# Tuning a minibinder against a DUF523 protein

Our target is a DUF523 domain-containing protein from Candidatus Cloacimonadota. Its site is a largely hydrophobic surface of strands, helices and loops, with several charged side chains.

Here is the target: MKEIILVSACLLGLRCCYNECNNTDQLILDLRKKCILIPVCPEQLGGMQTPRPPSFFIKGDGSQTLEGIDNLINDRNENVSSHFRKGSEEALKICRLFNIKTAILKDKSPSCGTHQIYLKEKLTKGMGVTATILKFNGIRVMSENDIRRPDERKN

And here is our 63-residue starting binder: QSLPEILAELFKMMIKNNNTDYIRRVLAYFLEFFSDGDDDDDDDDDEDDEIAEALERFQRRLN

A model of the two together, with the target as the first chain:
Amino acid sequence: MKEIILVSACLLGLRCCYNECNNTDQLILDLRKKCILIPVCPEQLGGMQTPRPPSFFIKGDGSQTLEGIDNLINDRNENVSSHFRKGSEEALKICRLFNIKTAILKDKSPSCGTHQIYLKEKLTKGMGVTATILKFNGIRVMSENDIRRPDERKN
Amino acid sequence: QSLPEILAELFKMMIKNNNTDYIRRVLAYFLEFFSDGDDDDDDDDDEDDEIAEALERFQRRLN
């Protein structure tokens, strides 16, 4: 059976980010030749709608969220941390159900950020909630740029 | 575990979260994937037809 890889849904052309834009990534789509790609939007799995107000961290990153700190708010000053926790737990369930060993996640996302997240308005080194739970449960977490040579990377 | 079983379990989880718009987008993604086999590079894959029918049934339930 082909390897099954979890992928942030927007990288596969699904318009499920907060503003309905997509971040379709043709290099990642081409992996369908060798692998089964399972699209996931942890924010929607956690019960959030599309479109929705954008969310950001007010303290720390996804590791604090998973420890029970309610550190995620949206543009309407509503605390959305529980939605991010639930979505991360659902993503982990998917990985366990299908024996997924690798996830390719959209960087800079409060759920999927692999190397960077927004702390308030500042792009900061850190991990999203889903990226964190998957990594600490033994899943290889990569960003869209980690699959690229340095000269092909997107900003 | 087979691909149809994997997809069925995935959609059950997504229906539980009651996000119909997200479910429709994921359905369209997989339907496109299994329908693209009609460009004559993969003849008569009965499993793909079975999956497409199951996905179409789920799509009708959402409407």

Every structure and binding effect here is a computed, plausible guess rather than a measurement. We compare each mutant with the parent, the best design so far, and only substitutions in an improved mutant carry forward.

## E9H and Y29K

In the binder's first helix, E9 grazes target L97 and F98; in its second, Y29 rests on target L12, L14 and P39. The change seems to hurt predicted binding badly. No reliable pose emerges, perhaps because lysine suits that hydrophobic patch poorly, though either substitution could be responsible.

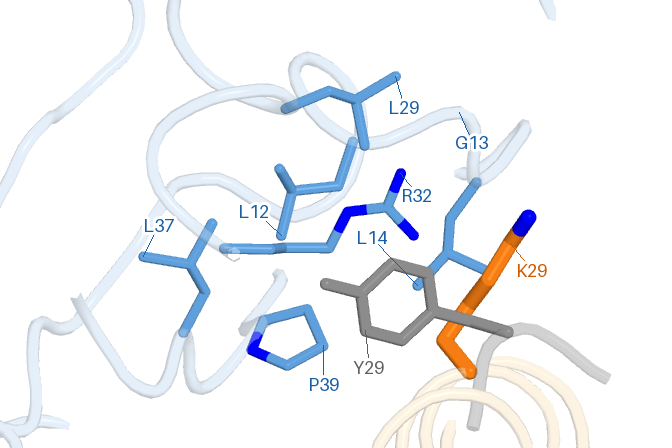
Y29K near target L12, L14 and P39, with the old side chain gray, the new orange and target residues blue. These views use one predicted model apiece and draw its polar contacts as dashes; the text goes by what most predictions agree on, which may be fewer bonds.

## Q1K, L3K and L10E

Binder Q1 skims the target, L3 touches target I36, and L10 meets target I38, I94 and F98. Mutant versus parent: predicted to be far weaker. It cannot be placed confidently, plausibly because charges replace leucines on a greasy surface.

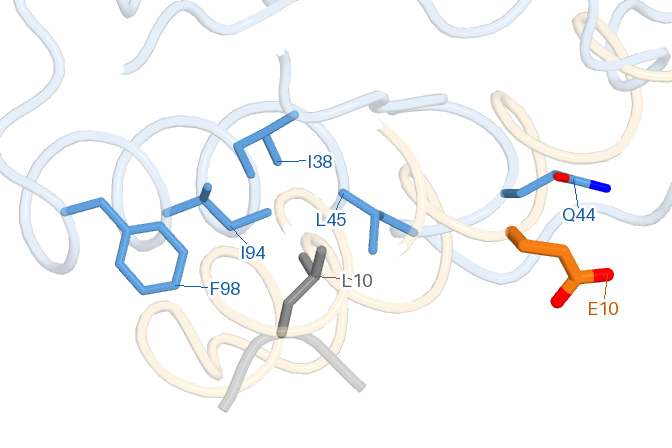
L10E on the parent's pose, near target I38, I94 and F98.

## F30I

Binder F30 lies against target P39. With isoleucine here, modelled affinity falls far below the parent's. There is no dependable pose; isoleucine branches close to the backbone and may fit this helical position poorly.

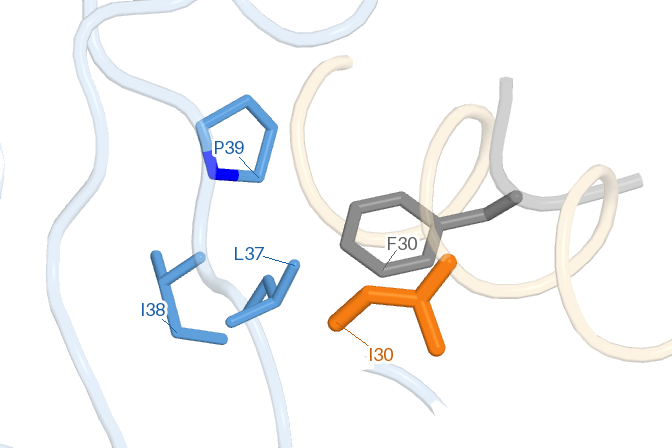
F30I near target L37, I38 and P39.

## F30L and F33E

Again we replace binder F30, on target P39, now along with F33, on target R32. With this pair included, the binder is expected to outbind the parent, so we keep both.

L30 makes only glancing contact, and binder V26 leaves target L14. But E33 stays against target R32 and hydrogen-bonds to the target's L37 backbone. That bond may explain the gain, although neither substitution is tested alone.

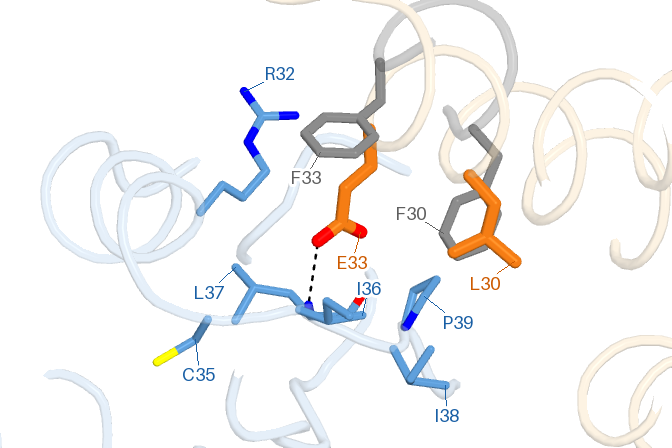
F33E and F30L near target R32, L37 and P39.

## Y29N

Binder Y29 covers target L12, L14 and P39. Once asparagine is in its place, predicted affinity is much lower. No convincing complex forms, which suggests that a small polar group cannot replace a ring on this patch.

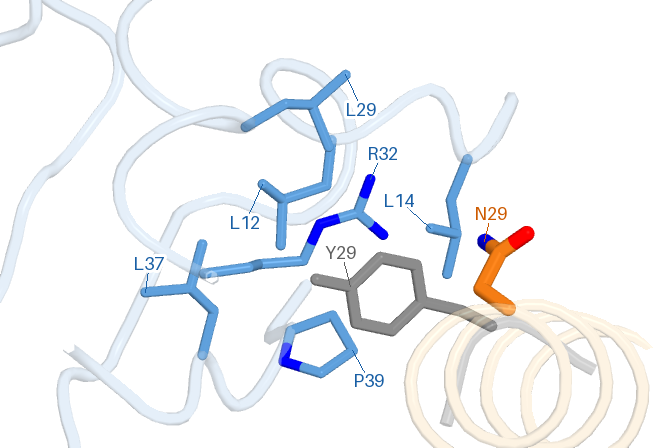
Y29N on the parent's pose, near target L12, L14 and P39.

## L10Y

Binder L10 now sits on target I94 and F98. The L10Y change seems to help predicted binding, and it joins the parent.

Tyrosine keeps those contacts, reaches target I38 and hydrogen-bonds to the target's P39 backbone, while binder Y22 loses target L45. The likely advantage is a ring that covers hydrophobic surface while delivering a hydroxyl to a polar backbone group.

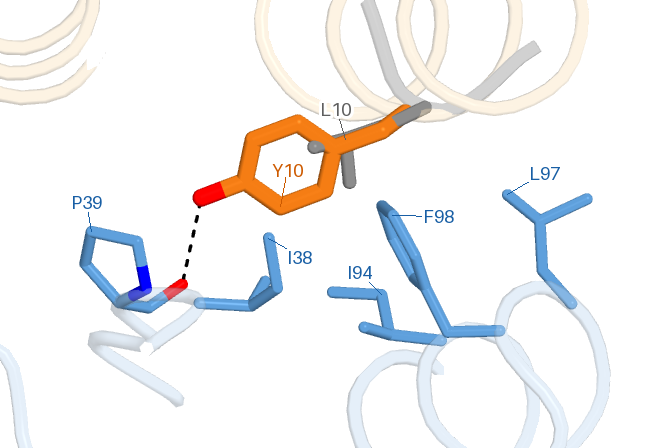
L10Y near target I38, P39, I94 and F98.

## N19T, V26I and Y29Q

Binder N19 brushes target Q44, V26 touches target P39, and Y29 meets target L12, R32 and P39. Against the parent: far weaker, by prediction. The pose is unresolved. Losing the ring is again a suspect, but we cannot separate the substitutions.

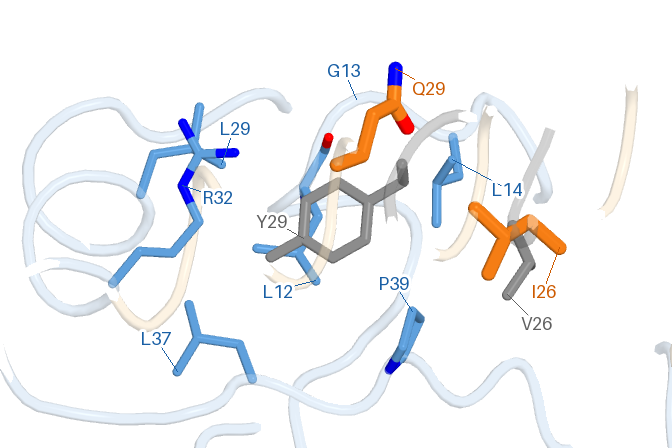
Y29Q and V26I on the parent's pose, near target L12, R32 and P39.

## E9K and F34S

Binder E9 leans on target L97, and F34 on target I36. For this mutant, computed affinity drops sharply relative to the parent. No trustworthy pose remains; lost hydrophobic bulk, reversed charge or both could be the cause.

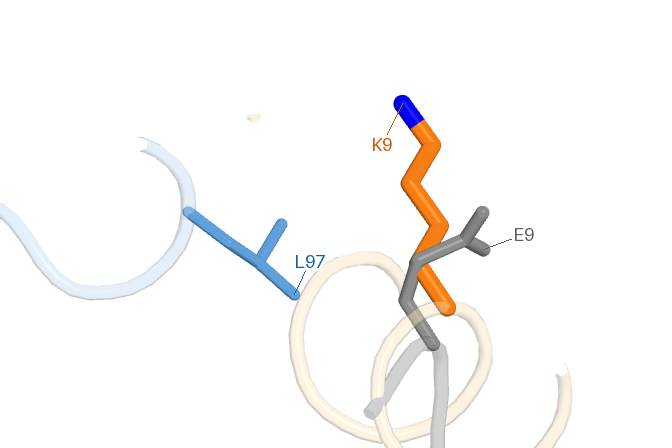
E9K beside target L97.

## R25W and F34W

Binder R25 contacts target L14, while F34 covers target I36. With both tryptophans included, the binder is expected to fall far short of the parent. Its placement is uncertain, possibly because these large rings lack room.

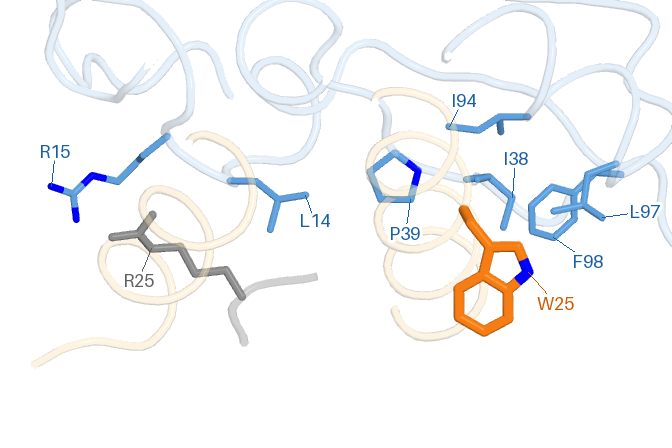
R25W on the parent's pose, with target L14 and R15.

## F34Q

Now we change only binder F34, the partner of target I36. Once glutamine is there, predicted affinity is lower. Q34 makes no lasting contact, so the ring's hydrophobic packing probably contributes.

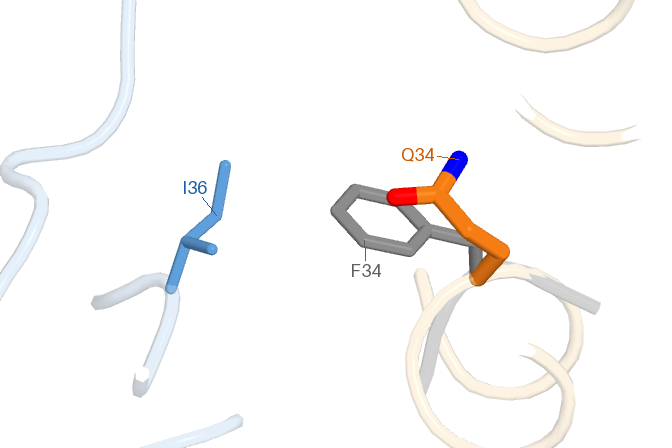
F34Q beside target I36.

## Y10L and E33V

Binder Y10 and E33 hydrogen-bond to the target backbone at P39 and L37, respectively. The change seems to hurt modelled binding severely.

Both bonds vanish. L10 loses target I38, V33 hardly reaches target R32, and binder R25 leaves target L14. Undoing the helpful tyrosine probably explains some of the loss.

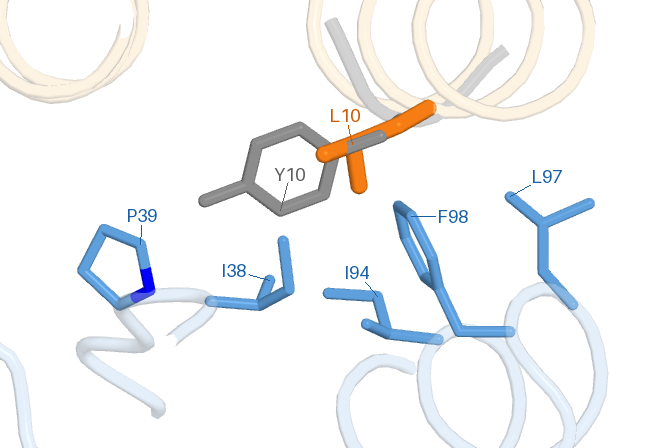
Y10L near target I38, P39, I94 and F98.

## R25Q

Binder R25 rests on target L14. R25Q versus the parent: predicted to be about equivalent. Glutamine keeps that contact and adds packing and a backbone hydrogen bond at target R15. Notice that extra contacts need not bring a gain; we keep arginine.

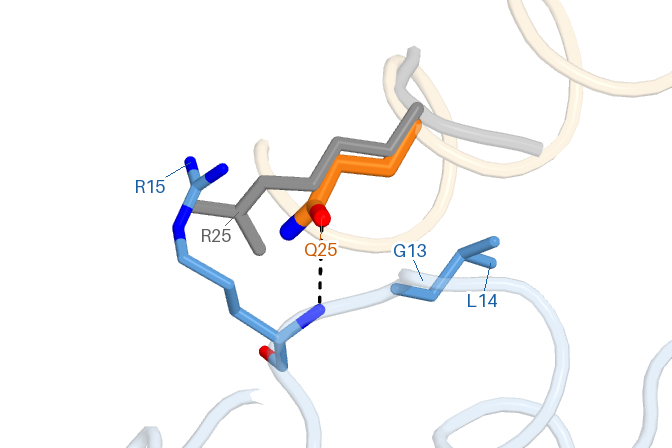
R25Q near target G13, L14 and R15.

## I6M and E32S

Binder I6 touches target L97 and F98, and E32 forms a salt bridge with target R32. In this mutant, computed affinity roughly matches the parent's. Methionine preserves the packing while serine gives up the bridge, suggesting that this charge pair is dispensable.

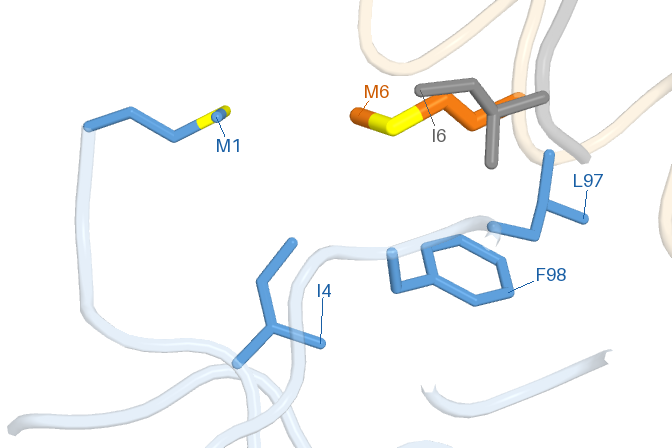
I6M near target L97 and F98.

## V26I and E33M

Binder V26 meets target P39; E33 lies against target R32 and I36 and bonds to the target's L37 backbone. Once both substitutions are in, expected affinity is lower.

Both positions keep their packing, but methionine loses the hydrogen bond, a plausible cost. The picture is mixed, however: binder Y29 gains a bond to that same backbone, and binder R25 loses target L14.

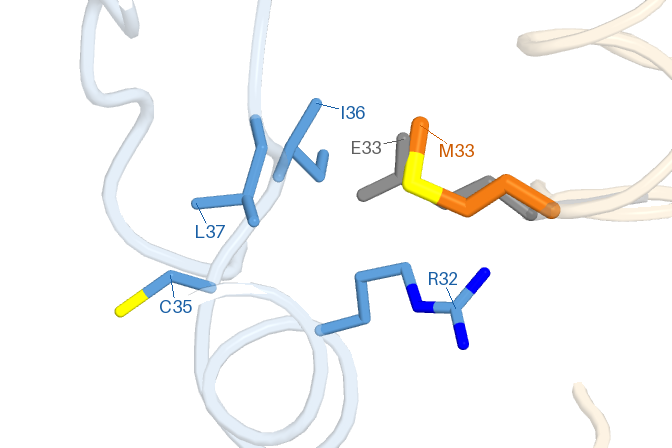
E33M near target R32, I36 and L37.

## N19S and Y29F

Binder N19 grazes target Q44, and Y29 contacts target L12, R32 and P39. With this pair included, the binder is predicted to track the parent closely.

S19 remains marginal, F29 adds target L29 and L37, and binder N18 now packs against and hydrogen-bonds to target Q44. The ring at position 29 apparently manages without its hydroxyl, but the parent stays.

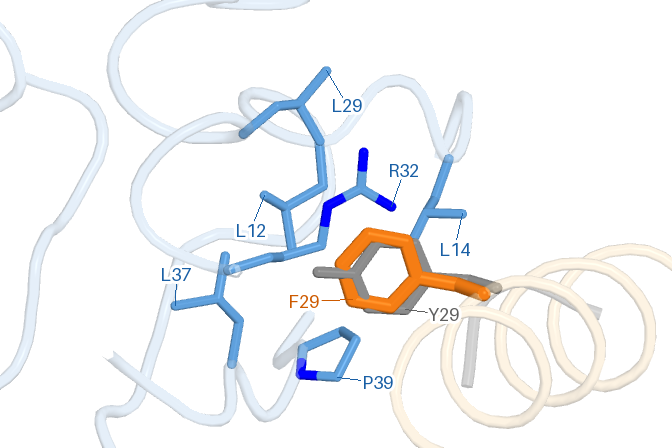
Y29F near target L12, L29, L37 and P39.

## I6K, N18A and Y29F

Binder I6 sits on target L97 and F98, N18 has no stable partner, and Y29 meets target L12, R32 and P39. The change seems to help predicted binding, and all three carry forward.

K6 retains the packing, presumably through its hydrocarbon stem. A18 settles against target Q44, to which binder N19 gains a backbone hydrogen bond, and F29 again adds target L29 and L37. Since Y29F brings no gain alongside N19S, the other substitutions may matter, but none is isolated.

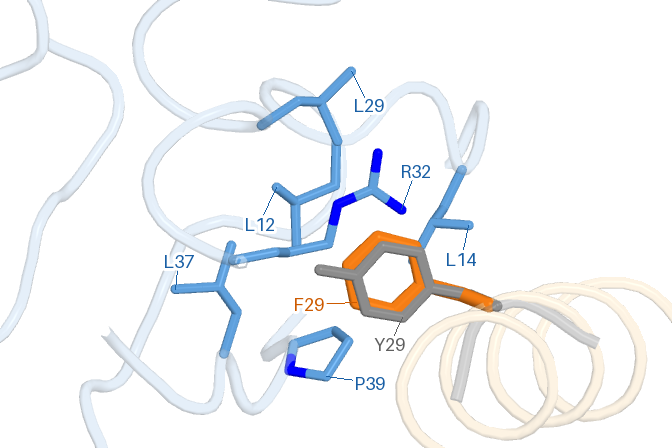
Y29F among target L12, L29, R32, L37 and P39.

## L31Y, D39A and D41G

Binder L31, in the second helix, and loop residues D39 and D41 have no regular target partners. Mutant versus parent: about equal in modelled affinity. Binder E33 adds packing against target L37, but the replacements stay unengaged, which probably explains the tie.

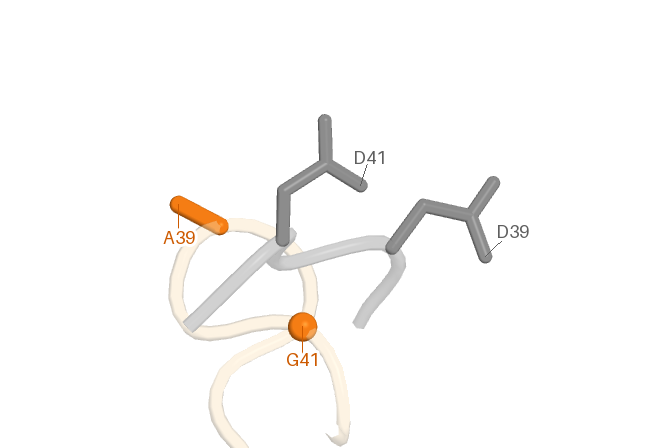
D39A and D41G, with the parent overlaid on the new pose and no target residue close enough to draw.

## M14H and E50K

Binder M14 touches target L45, while E50, in the third helix, makes no sustained contact. With these substitutions, predicted affinity stays near the parent's. Histidine keeps target L45, apparently an adequate replacement, and K50 remains free. Elsewhere, binder E33 gains target L37 and binder V26 loses target P39.

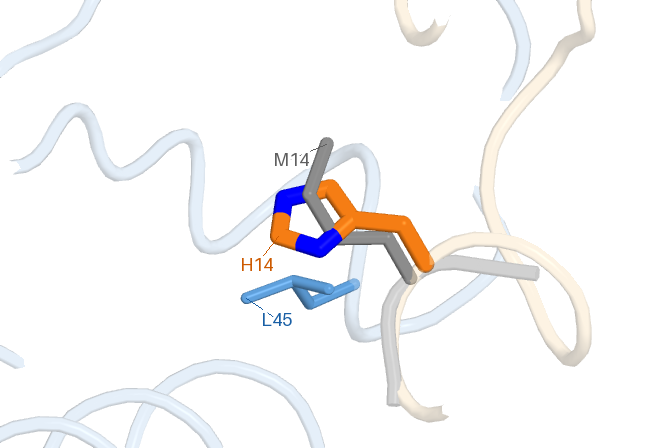
M14H beside target L45.

## D38I

Binder D38 sits in a loop without a consistent partner. With D38I included, the binder is expected to bind much like the parent. The isoleucine reaches target R32 and binder E33 touches target L37, but these additions apparently count for little.

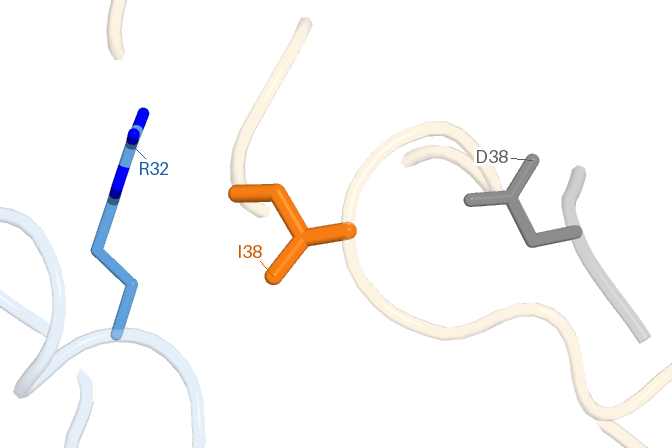
D38I near target R32, with the parent overlaid on the new pose.

## What this target wants

Our best design carries I6K, L10Y, N18A, Y29F, F30L and F33E. It has a confidently modelled interface and is predicted to bind far better than the start.

Here is its sequence: QSLPEKLAEYFKMMIKNANTDYIRRVLAFLLEEFSDGDDDDDDDDDEDDEIAEALERFQRRLN

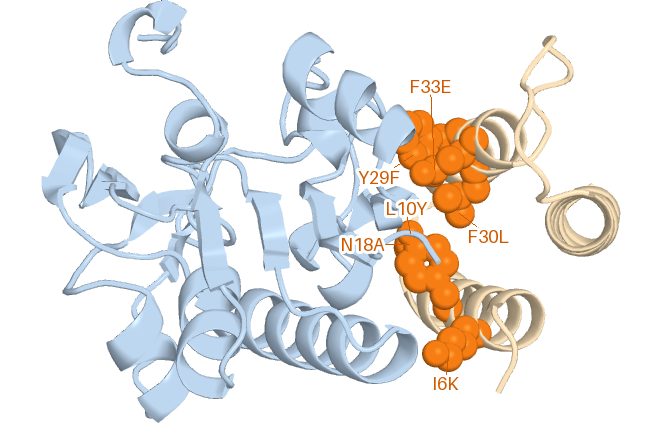
The final complex, with the target pale blue, the binder pale orange and side chains that differ from the start as orange spheres.

So what do the predictions favor? On the binder's first helix, they favor tyrosine at position 10, covering target I38, I94 and F98 while bonding to the target's P39 backbone. On the second, they favor tyrosine or phenylalanine at 29, over target L12 and P39, and phenylalanine at 34, against target I36. Binder N17 and Y22 also bond to the target backbone, at L45 and C41 respectively, though we never vary them.

Glutamate at binder position 33, beside target R32, is favored together with leucine at 30, although its backbone bond is absent from the final model. K6 and A18 are likewise supported only in combination with F29. Substitutions at binder positions 38, 39, 41 and 50 make little predicted difference.

The predictions argue against isoleucine at binder position 30 and against trading the rings at 29 or 34 for non-aromatic polar side chains. More tentatively, they discourage charges at 3 and 10, and paired tryptophans at 25 and 34. They favor well-fitted rings on the hydrophobic patches, with polar groups placed where the target's backbone can meet them.